# A nanobody against a putative Tequintavirus endonuclease

The surface covered by the starting nanobody, on a putative endonuclease from Tequintavirus, took in a helix near the N terminus, a short strand, and the end of another helix with its adjoining loop. It offered both hydrophobic and charged side chains. All structures and binding outcomes described here came from computational prediction, not measurement.

Target sequence: MGKYKEMDYDLFNHYFYYDETSKTSLRWKVNKGRVRKDTVAGTYYSQGYYIVRLNKECYLVHRVVWLLLHGEIDSNLMIDHIDRNKLNNKGDNLRQVTQAENNKNRPSQYKKKVN

Starting nanobody: EVQLLESGGGLVQAGDSLRLSCAASGRTFSNYNMGWFRQAPGKEREFVAAINIIGSSTYYADSVKGRFTISRDNAKNTVYLQMNSLKPEDTAIYYCAASDGSYRRIAQGELGDTYWGQGTQVTVSS

Backbone model:
């Protein structure tokens, strides 16, 4: 069992695309309910990140961006912001941490489950 | 709706280097993963290299690993293939490809909508 829910590339690639002109670096690829195609995907979360909801789950936008750019994501490893700006999800600002770095981190005290 | 035009092919000697370019036209070049394929006479088209949307990850066929480098310049809407230490076995028509699927799946032939260039000939004499 990983630290995060496993994320299926094809599912996320159907609903989202990377766009550096978006303030979250993410946009909706299709209409979904009240959401319109090409609008900014993701909203501010009180812990200093952008999150997006899909299929009743909350996801960290930077993890969605990583998945879309790299085709896969390790559900056991964090994705970090290089410049320490948690809202800057441009692809060149993201890195997957090493296992050693990941092992030094304790579970967050988030008020709700986010992936 | 991306249109792709390859250039830079030619006749070279074994051991030489050559740089291919693929110019893209259309509004959404930066939304596509890019790849290079090649087809030798009498053979099926084969994967050469792929690069993701921002150029941060690349993938290569084993036969070219260490000799060829794919890169992209999104400001110029261009993808490149630097080919070093060329061998006669590299002789082929080289095609540029664009896909909104995963760049890894380009290598596996599991592409969504894929746009192809017309190709550029590379001939390596021994």
């Amino acid at each position: 069992m990983g630290k995060y829910k496993e994320m299926d590339y094809d599912l996320f690639n159907h609903y989202f695309y990377y766009d550096e002109t978006s303030k979250t670096s993410l946009r909706w690829k299709v209409n979904k309910g009240r959401v319109r195609k090409d609008t900014v995907a993701g909203t501010y979360y009180s812990q200093g990140y952008y999150i997006v909801r899909l299929n009743k789950e909350c996801y960290l936008v930077h993890r969605v961006v990583w998945l879309l750019l790299h085709g896969e994501i390790d559900s056991n490893l964090m994705i970090d912001h290089i410049d320490r700006n948690k809202l800057n999800n441009k692809g060149d600002n993201l890195r997957q941490v090493t296992q050693a770095e990941n092992n030094k981190n304790r579970p967050s005290q988030y008020k709700k489950k986010v992936n | 709706e991306v249109q792709l035009l390859e250039s830079g092919g030619g006749l070279v000697q074994a051991g030489d280097s050559l740089r291919l370019s693929c110019a893209a036209s259309g509004r959404t070049f930066s939304n596509y993963n890019m790849g290079w394929f090649r087809q030798a006479p009498g053979k099926e088209r084969e994967f050469v290299a792929a690069i993701n949307i921002i150029g941060s990850s690349t993938y290569y066929a084993d036969s070219v690993k260490g000799r060829f480098t794919i890169s992209r310049d999104n400001a110029k809407n261009t993808v490149y293939l630097q080919m070093n230490s060329l061998k006669p076995e590299d002789t082929a028509i080289y095609y540029c490809a664009a896909s909104d699927g995963s760049y890894r799946r380009i290598a596996q032939g599991e592409l969504g909508d894929t746009y192809w260039g017309q190709g550029t000939q590379v001939t390596v004499s021994s």

Residues are numbered sequentially along each chain, without an antibody numbering scheme. Each variant was made from, and compared with, the best design up to that point, called the working design.

## Around target H70 and Y17

One would have expected the S57R variant to bind more weakly than the starting design. In CDR2, the binder's S57 had formed a hydrogen bond with target H70, whereas the arginine variant could not be placed reliably on the target. The long, charged side chain may have been too much for this site, and serine stayed.

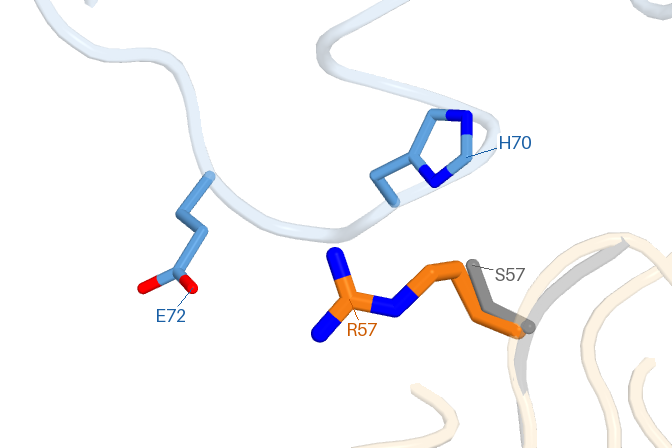
S57R near target H70 and E72, with the variant overlaid on the earlier pose, the old side chain in gray, the new one in orange and target residues in blue. Throughout, dashed lines are the polar contacts of just the one model drawn; the discussion ignores those that don't recur across predictions.

For N31R+Q108R, the prediction was much tighter binding. In CDR1, N31 had only grazed target Y17 and Y18, but R31 lay against Y17, hydrogen-bonded to it and formed a salt bridge with target D38. Position 108, in CDR3, made no lasting contact before or after, while the binder's R104 gained a hydrogen bond to the target's H70 backbone. The contacts pointed to R31, though neither mutation was tested alone. Both entered the working design.

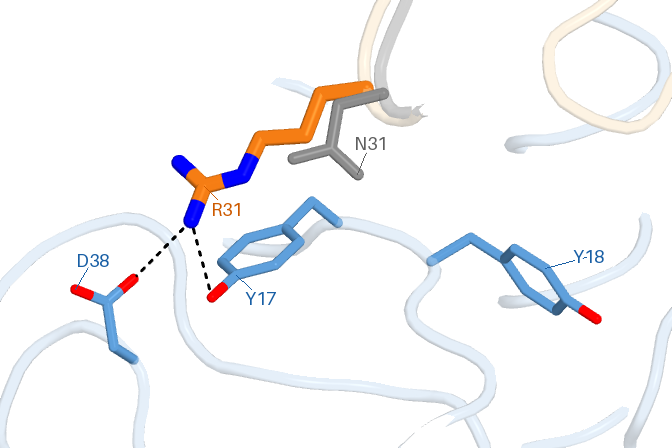
N31R with target Y17, Y18 and D38.

## The charged contacts and the patch at target L69

What D100P produced was far weaker predicted binding. In the working design, this CDR3 aspartate made a backbone hydrogen bond to target N13 and a salt bridge with target K29. Proline kept only the hydrogen bond, although the binder's I53 gained contact with target Y18. Losing the charge and constraining the loop may both have contributed.

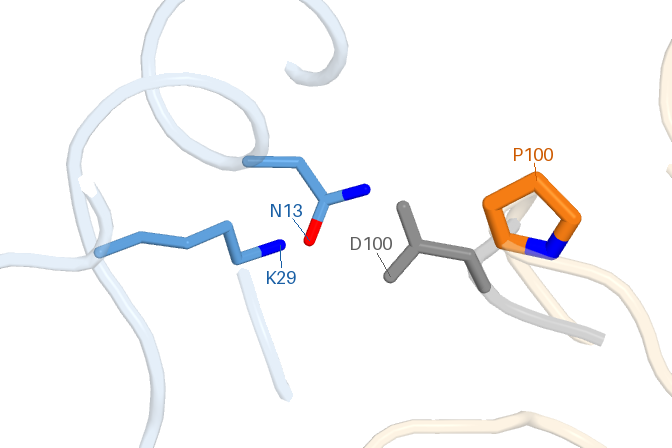
D100P with target N13 and K29.

R31T amounted to a predicted setback. Threonine kept none of the arginine's contacts with target Y17 and D38, presumably because it was too short to reach them.

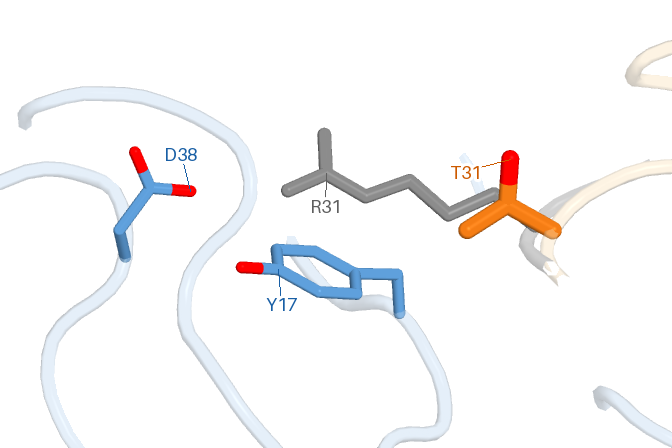
R31T with target Y17 and D38.

Given I54F, the binder was predicted to bind much worse. The CDR2 isoleucine had nestled against target Y18, L69 and G91, but phenylalanine left the model without a dependable binding arrangement. Both side chains are hydrophobic, so the likely difficulty was fitting a broad, rigid ring into that space.

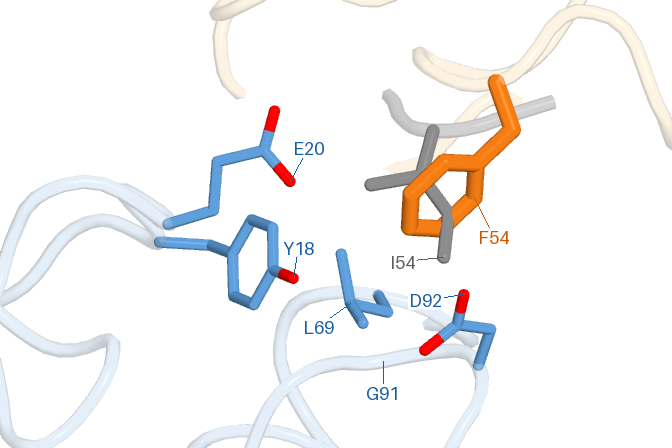
I54F with target Y18, E20, L69, G91 and D92.

The R31K variant was expected to bind far more weakly than the working design. Lysine held no stable contact with the target, and new contacts from binder I53 to target Y18 and binder R105 to target Y9 did not compensate. Positive charge alone seemed insufficient: arginine's flat guanidinium group can lie against a tyrosine ring in a way that lysine's amine cannot.

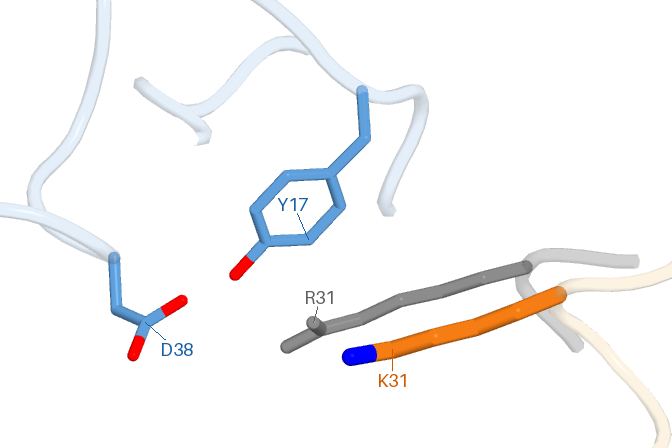
R31K with target Y17 and D38.

Set against the working design, I54V was modelled as the weaker binder. Valine, one carbon smaller, still touched target Y18 and L69 but no longer reached G91. Together with the phenylalanine result, this suggested a site closely matched to isoleucine's size and shape.

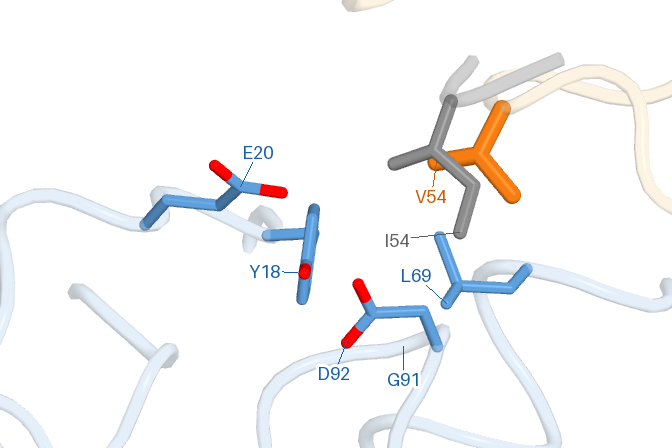
I54V with target Y18, E20, L69, G91 and D92.

R105T produced weaker predicted binding. The CDR3 arginine had formed a salt bridge with target D10, which the short, neutral threonine could not replace. The bridge between binder R31 and target D38 also disappeared, so the cost may not have been entirely local.

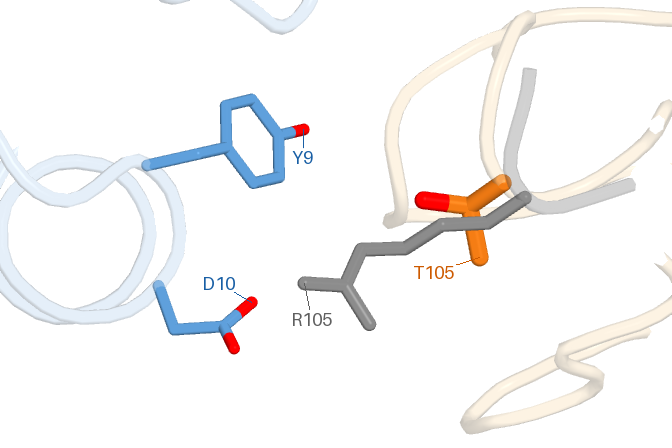
R105T with target Y9 and D10.

The computed verdict on I53Y was a large setback. I53, in CDR2, had rested on target L69, and with tyrosine there the binder's placement became uncertain. As at the neighboring position, an aromatic ring was probably too bulky. The working design was still N31R+Q108R.

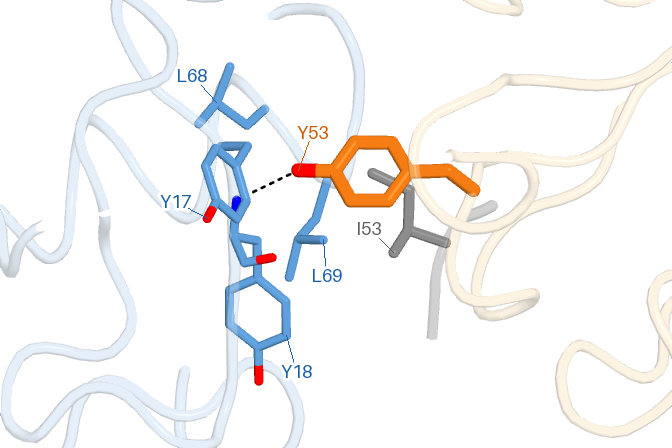
I53Y with target Y17, Y18, L68 and L69.

## CDR3 beside the target's N-terminal helix

With D100E, the binder was likely to bind worse, according to the model. Glutamate preserved the backbone hydrogen bond to target N13 but lost the salt bridge with K29, while binder I53 again picked up target Y18. Since the charge was unchanged, the extra methylene may have put the carboxylate out of position.

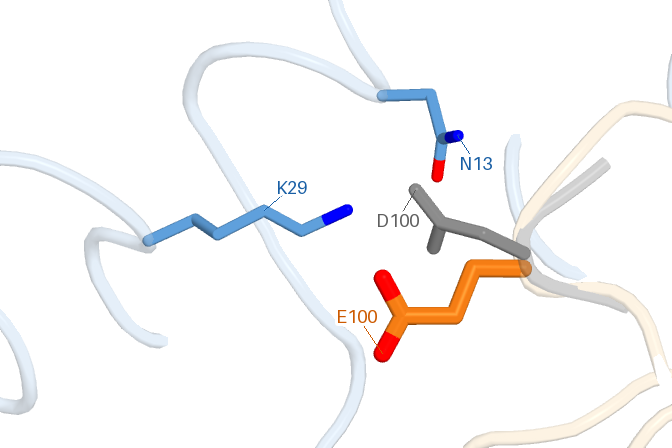
D100E with target N13 and K29.

One would have expected S102N to bind more tightly than the working design. Serine had touched target Y9 and hydrogen-bonded to it through the backbone. Asparagine stayed against Y9 and also reached target G71, contacting it and hydrogen-bonding to its backbone, while binder G101 took over the backbone bond to Y9. The longer side chain apparently helped span these two parts of the target. The gain came even though binder R31 lost its hydrogen bond to target Y17 and its salt bridge with D38. S102N was carried forward.

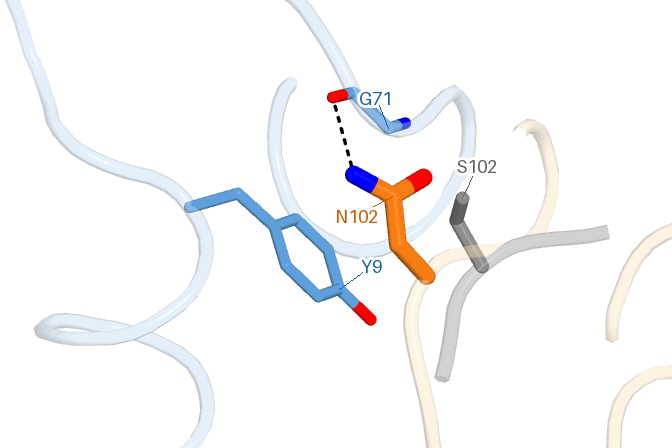
S102N with target Y9 and G71.

Between G101Q and the new working design, the prediction favored the variant. Glycine's backbone bond to target Y9 gave way to glancing contacts between glutamine and target Y9, D10 and N13. Binder R105 settled against Y9, but N102 lost its hydrogen bond to target G71. These exchanges did not clearly explain the gain, and G101Q joined the working design.

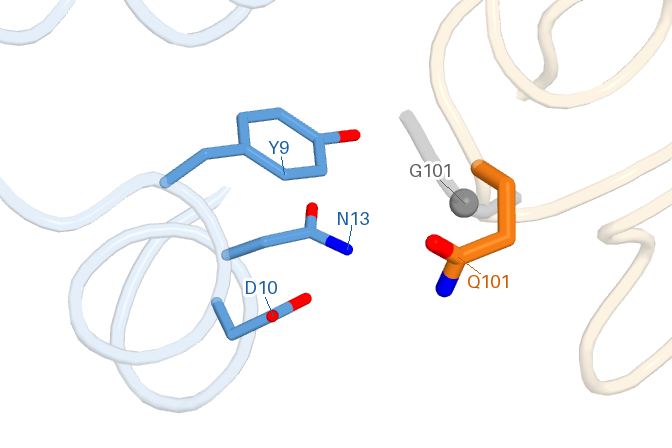
G101Q with target Y9, D10 and N13.

What D100N produced was weaker predicted binding. Aspartate and asparagine both made the backbone hydrogen bond to target N13, and the K29 salt bridge was already absent from this working design, so the contacts offered no explanation. Aspartate may have contributed through longer-range attraction or by shaping the loop.

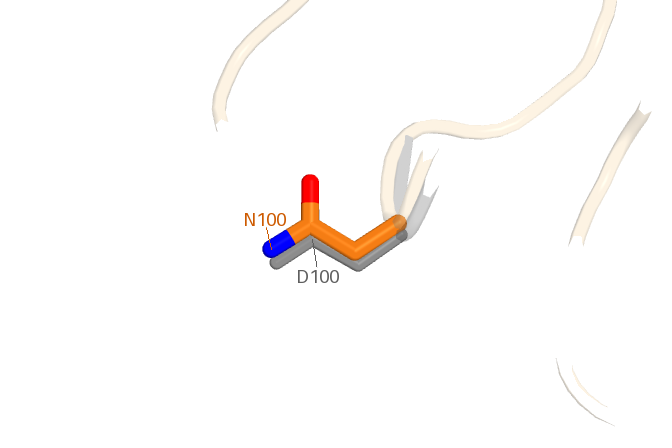
D100N, with no target residue near enough to be shown.

## CDR2 and the neighboring loops

I53P came out as a neutral change in the prediction. Isoleucine by now touched both target Y18 and L69, and proline kept only L69. Meanwhile, binder D100 regained its salt bridge with target K29, and binder N102 hydrogen-bonded to the backbones of target L68 and L69. These gains may have offset the loss, with the compact proline fitting where tyrosine had not. Isoleucine was retained.

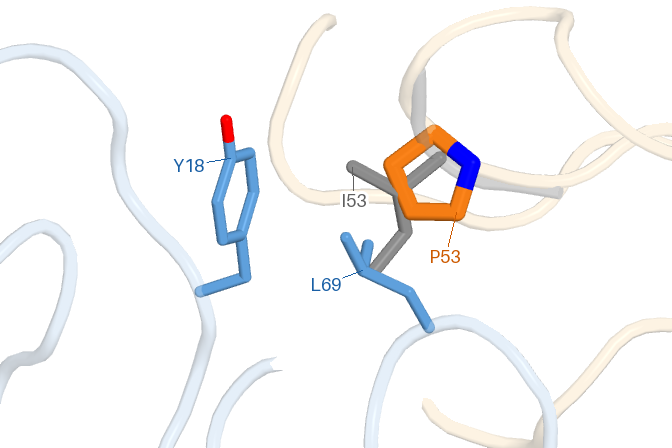
I53P with target Y18 and L69.

Given S30L, the binder was predicted to bind about as well as before. Neither serine nor leucine at this CDR1 position engaged the target consistently, so the added hydrophobic surface apparently had no partner. The mutation was not kept.

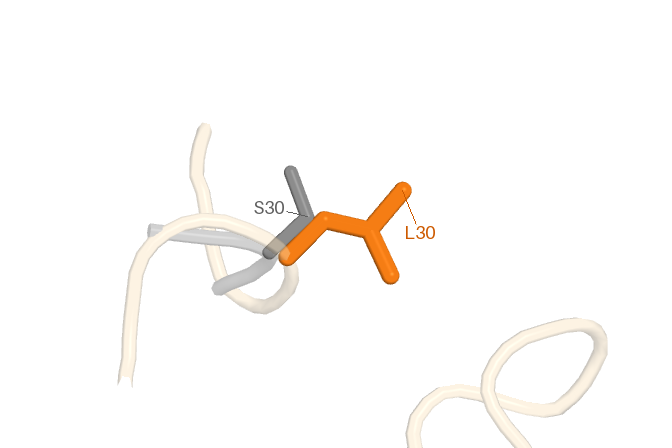
S30L, with no target residue near enough to be shown.

The N52H variant was expected to bind far more weakly than the working design. In CDR2, N52 had hydrogen-bonded to the backbone of target L69, and histidine yielded no trustworthy model of the complex. A backbone partner demands precise geometry, which the larger ring may have been unable to match.

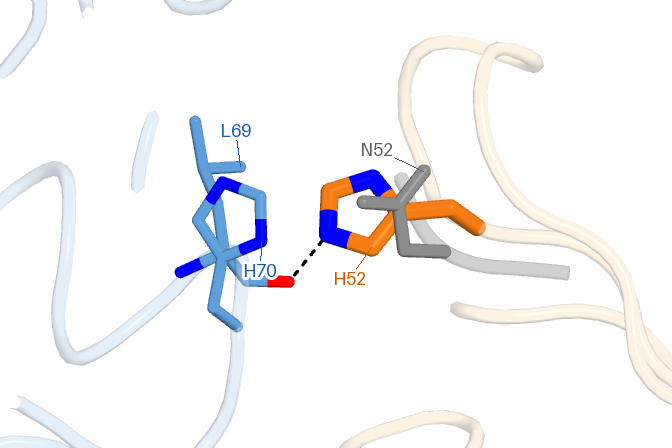
N52H with target L69 and H70.

Compared with the working design, S57G was the tighter binder in the prediction. Glycine gave up serine's hydrogen bond and merely brushed target H70, but binder Y103 gained a hydrogen bond to that histidine. Considered alongside S57R, this suggested that room at position 57 mattered more than a direct bond. S57G was adopted.

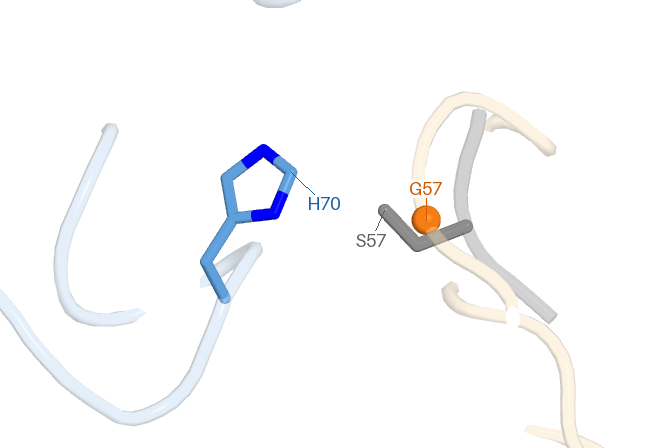
S57G with target H70.

R31V+Y103L produced much weaker predicted binding. Binder R31 had lain against target Y17, while Y103, in CDR3, had both rested on and hydrogen-bonded to target H70. The double mutant had no reliable bound position. Valine lacks arginine's reach, and leucine lacks tyrosine's ring and hydroxyl, but the loss could not be assigned to either mutation alone.

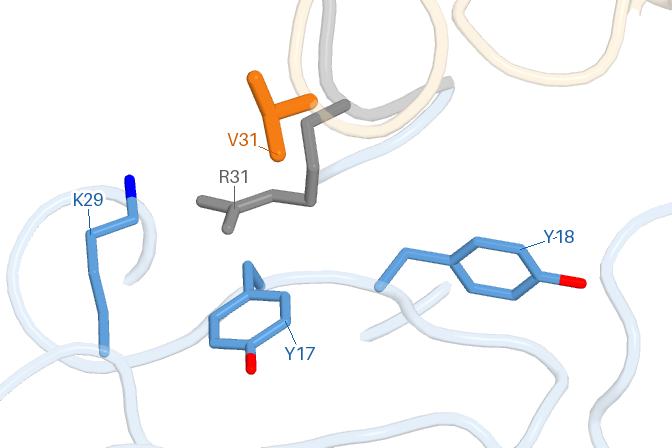
R31V near target Y17, Y18 and K29, with the variant overlaid on the earlier pose.

## The whole interface

The best design carried N31R+S57G+G101Q+S102N+Q108R. Its interface was modelled with confidence, and it was predicted to bind far better than the starting nanobody.

Final nanobody: EVQLLESGGGLVQAGDSLRLSCAASGRTFSRYNMGWFRQAPGKEREFVAAINIIGSGTYYADSVKGRFTISRDNAKNTVYLQMNSLKPEDTAIYYCAASDQNYRRIARGELGDTYWGQGTQVTVSS

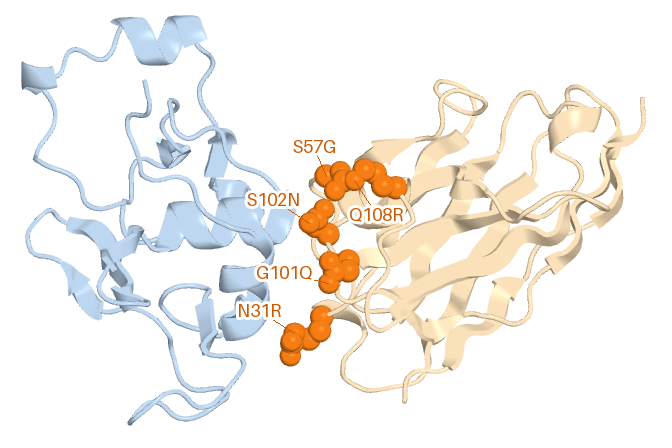
The final complex, with the target in pale blue, the binder in pale orange and side chains that differ from the start as orange spheres.

The predictions favored a closely fitted CDR2 over the target's Y18, L69 and G91. This meant isoleucine at binder position 54, isoleucine or proline at 53, and asparagine at 52 to meet the L69 backbone. Beside target H70, they favored glycine at binder position 57, with Y103 supplying the hydrogen bond and R104 pairing with nearby target E72.

Along the target's N-terminal helix, the preferred binder residues were aspartate at 100, glutamine at 101, asparagine at 102 to span target Y9 and G71, and arginine at 105 to pair with target D10. At position 31, arginine against target Y17 was preferred to threonine or lysine, even though its polar contacts did not persist. Position 30 appeared indifferent to leucine, and the contribution of R108 remained unresolved.

The changes to avoid, by these predictions, were rings larger than the existing side chains at binder positions 52 to 54, a smaller side chain at 54, arginine at 57 and threonine at 105. Even conservative replacements for R31 and D100 were disfavored, suggesting that this surface required the right shape as well as the right charge.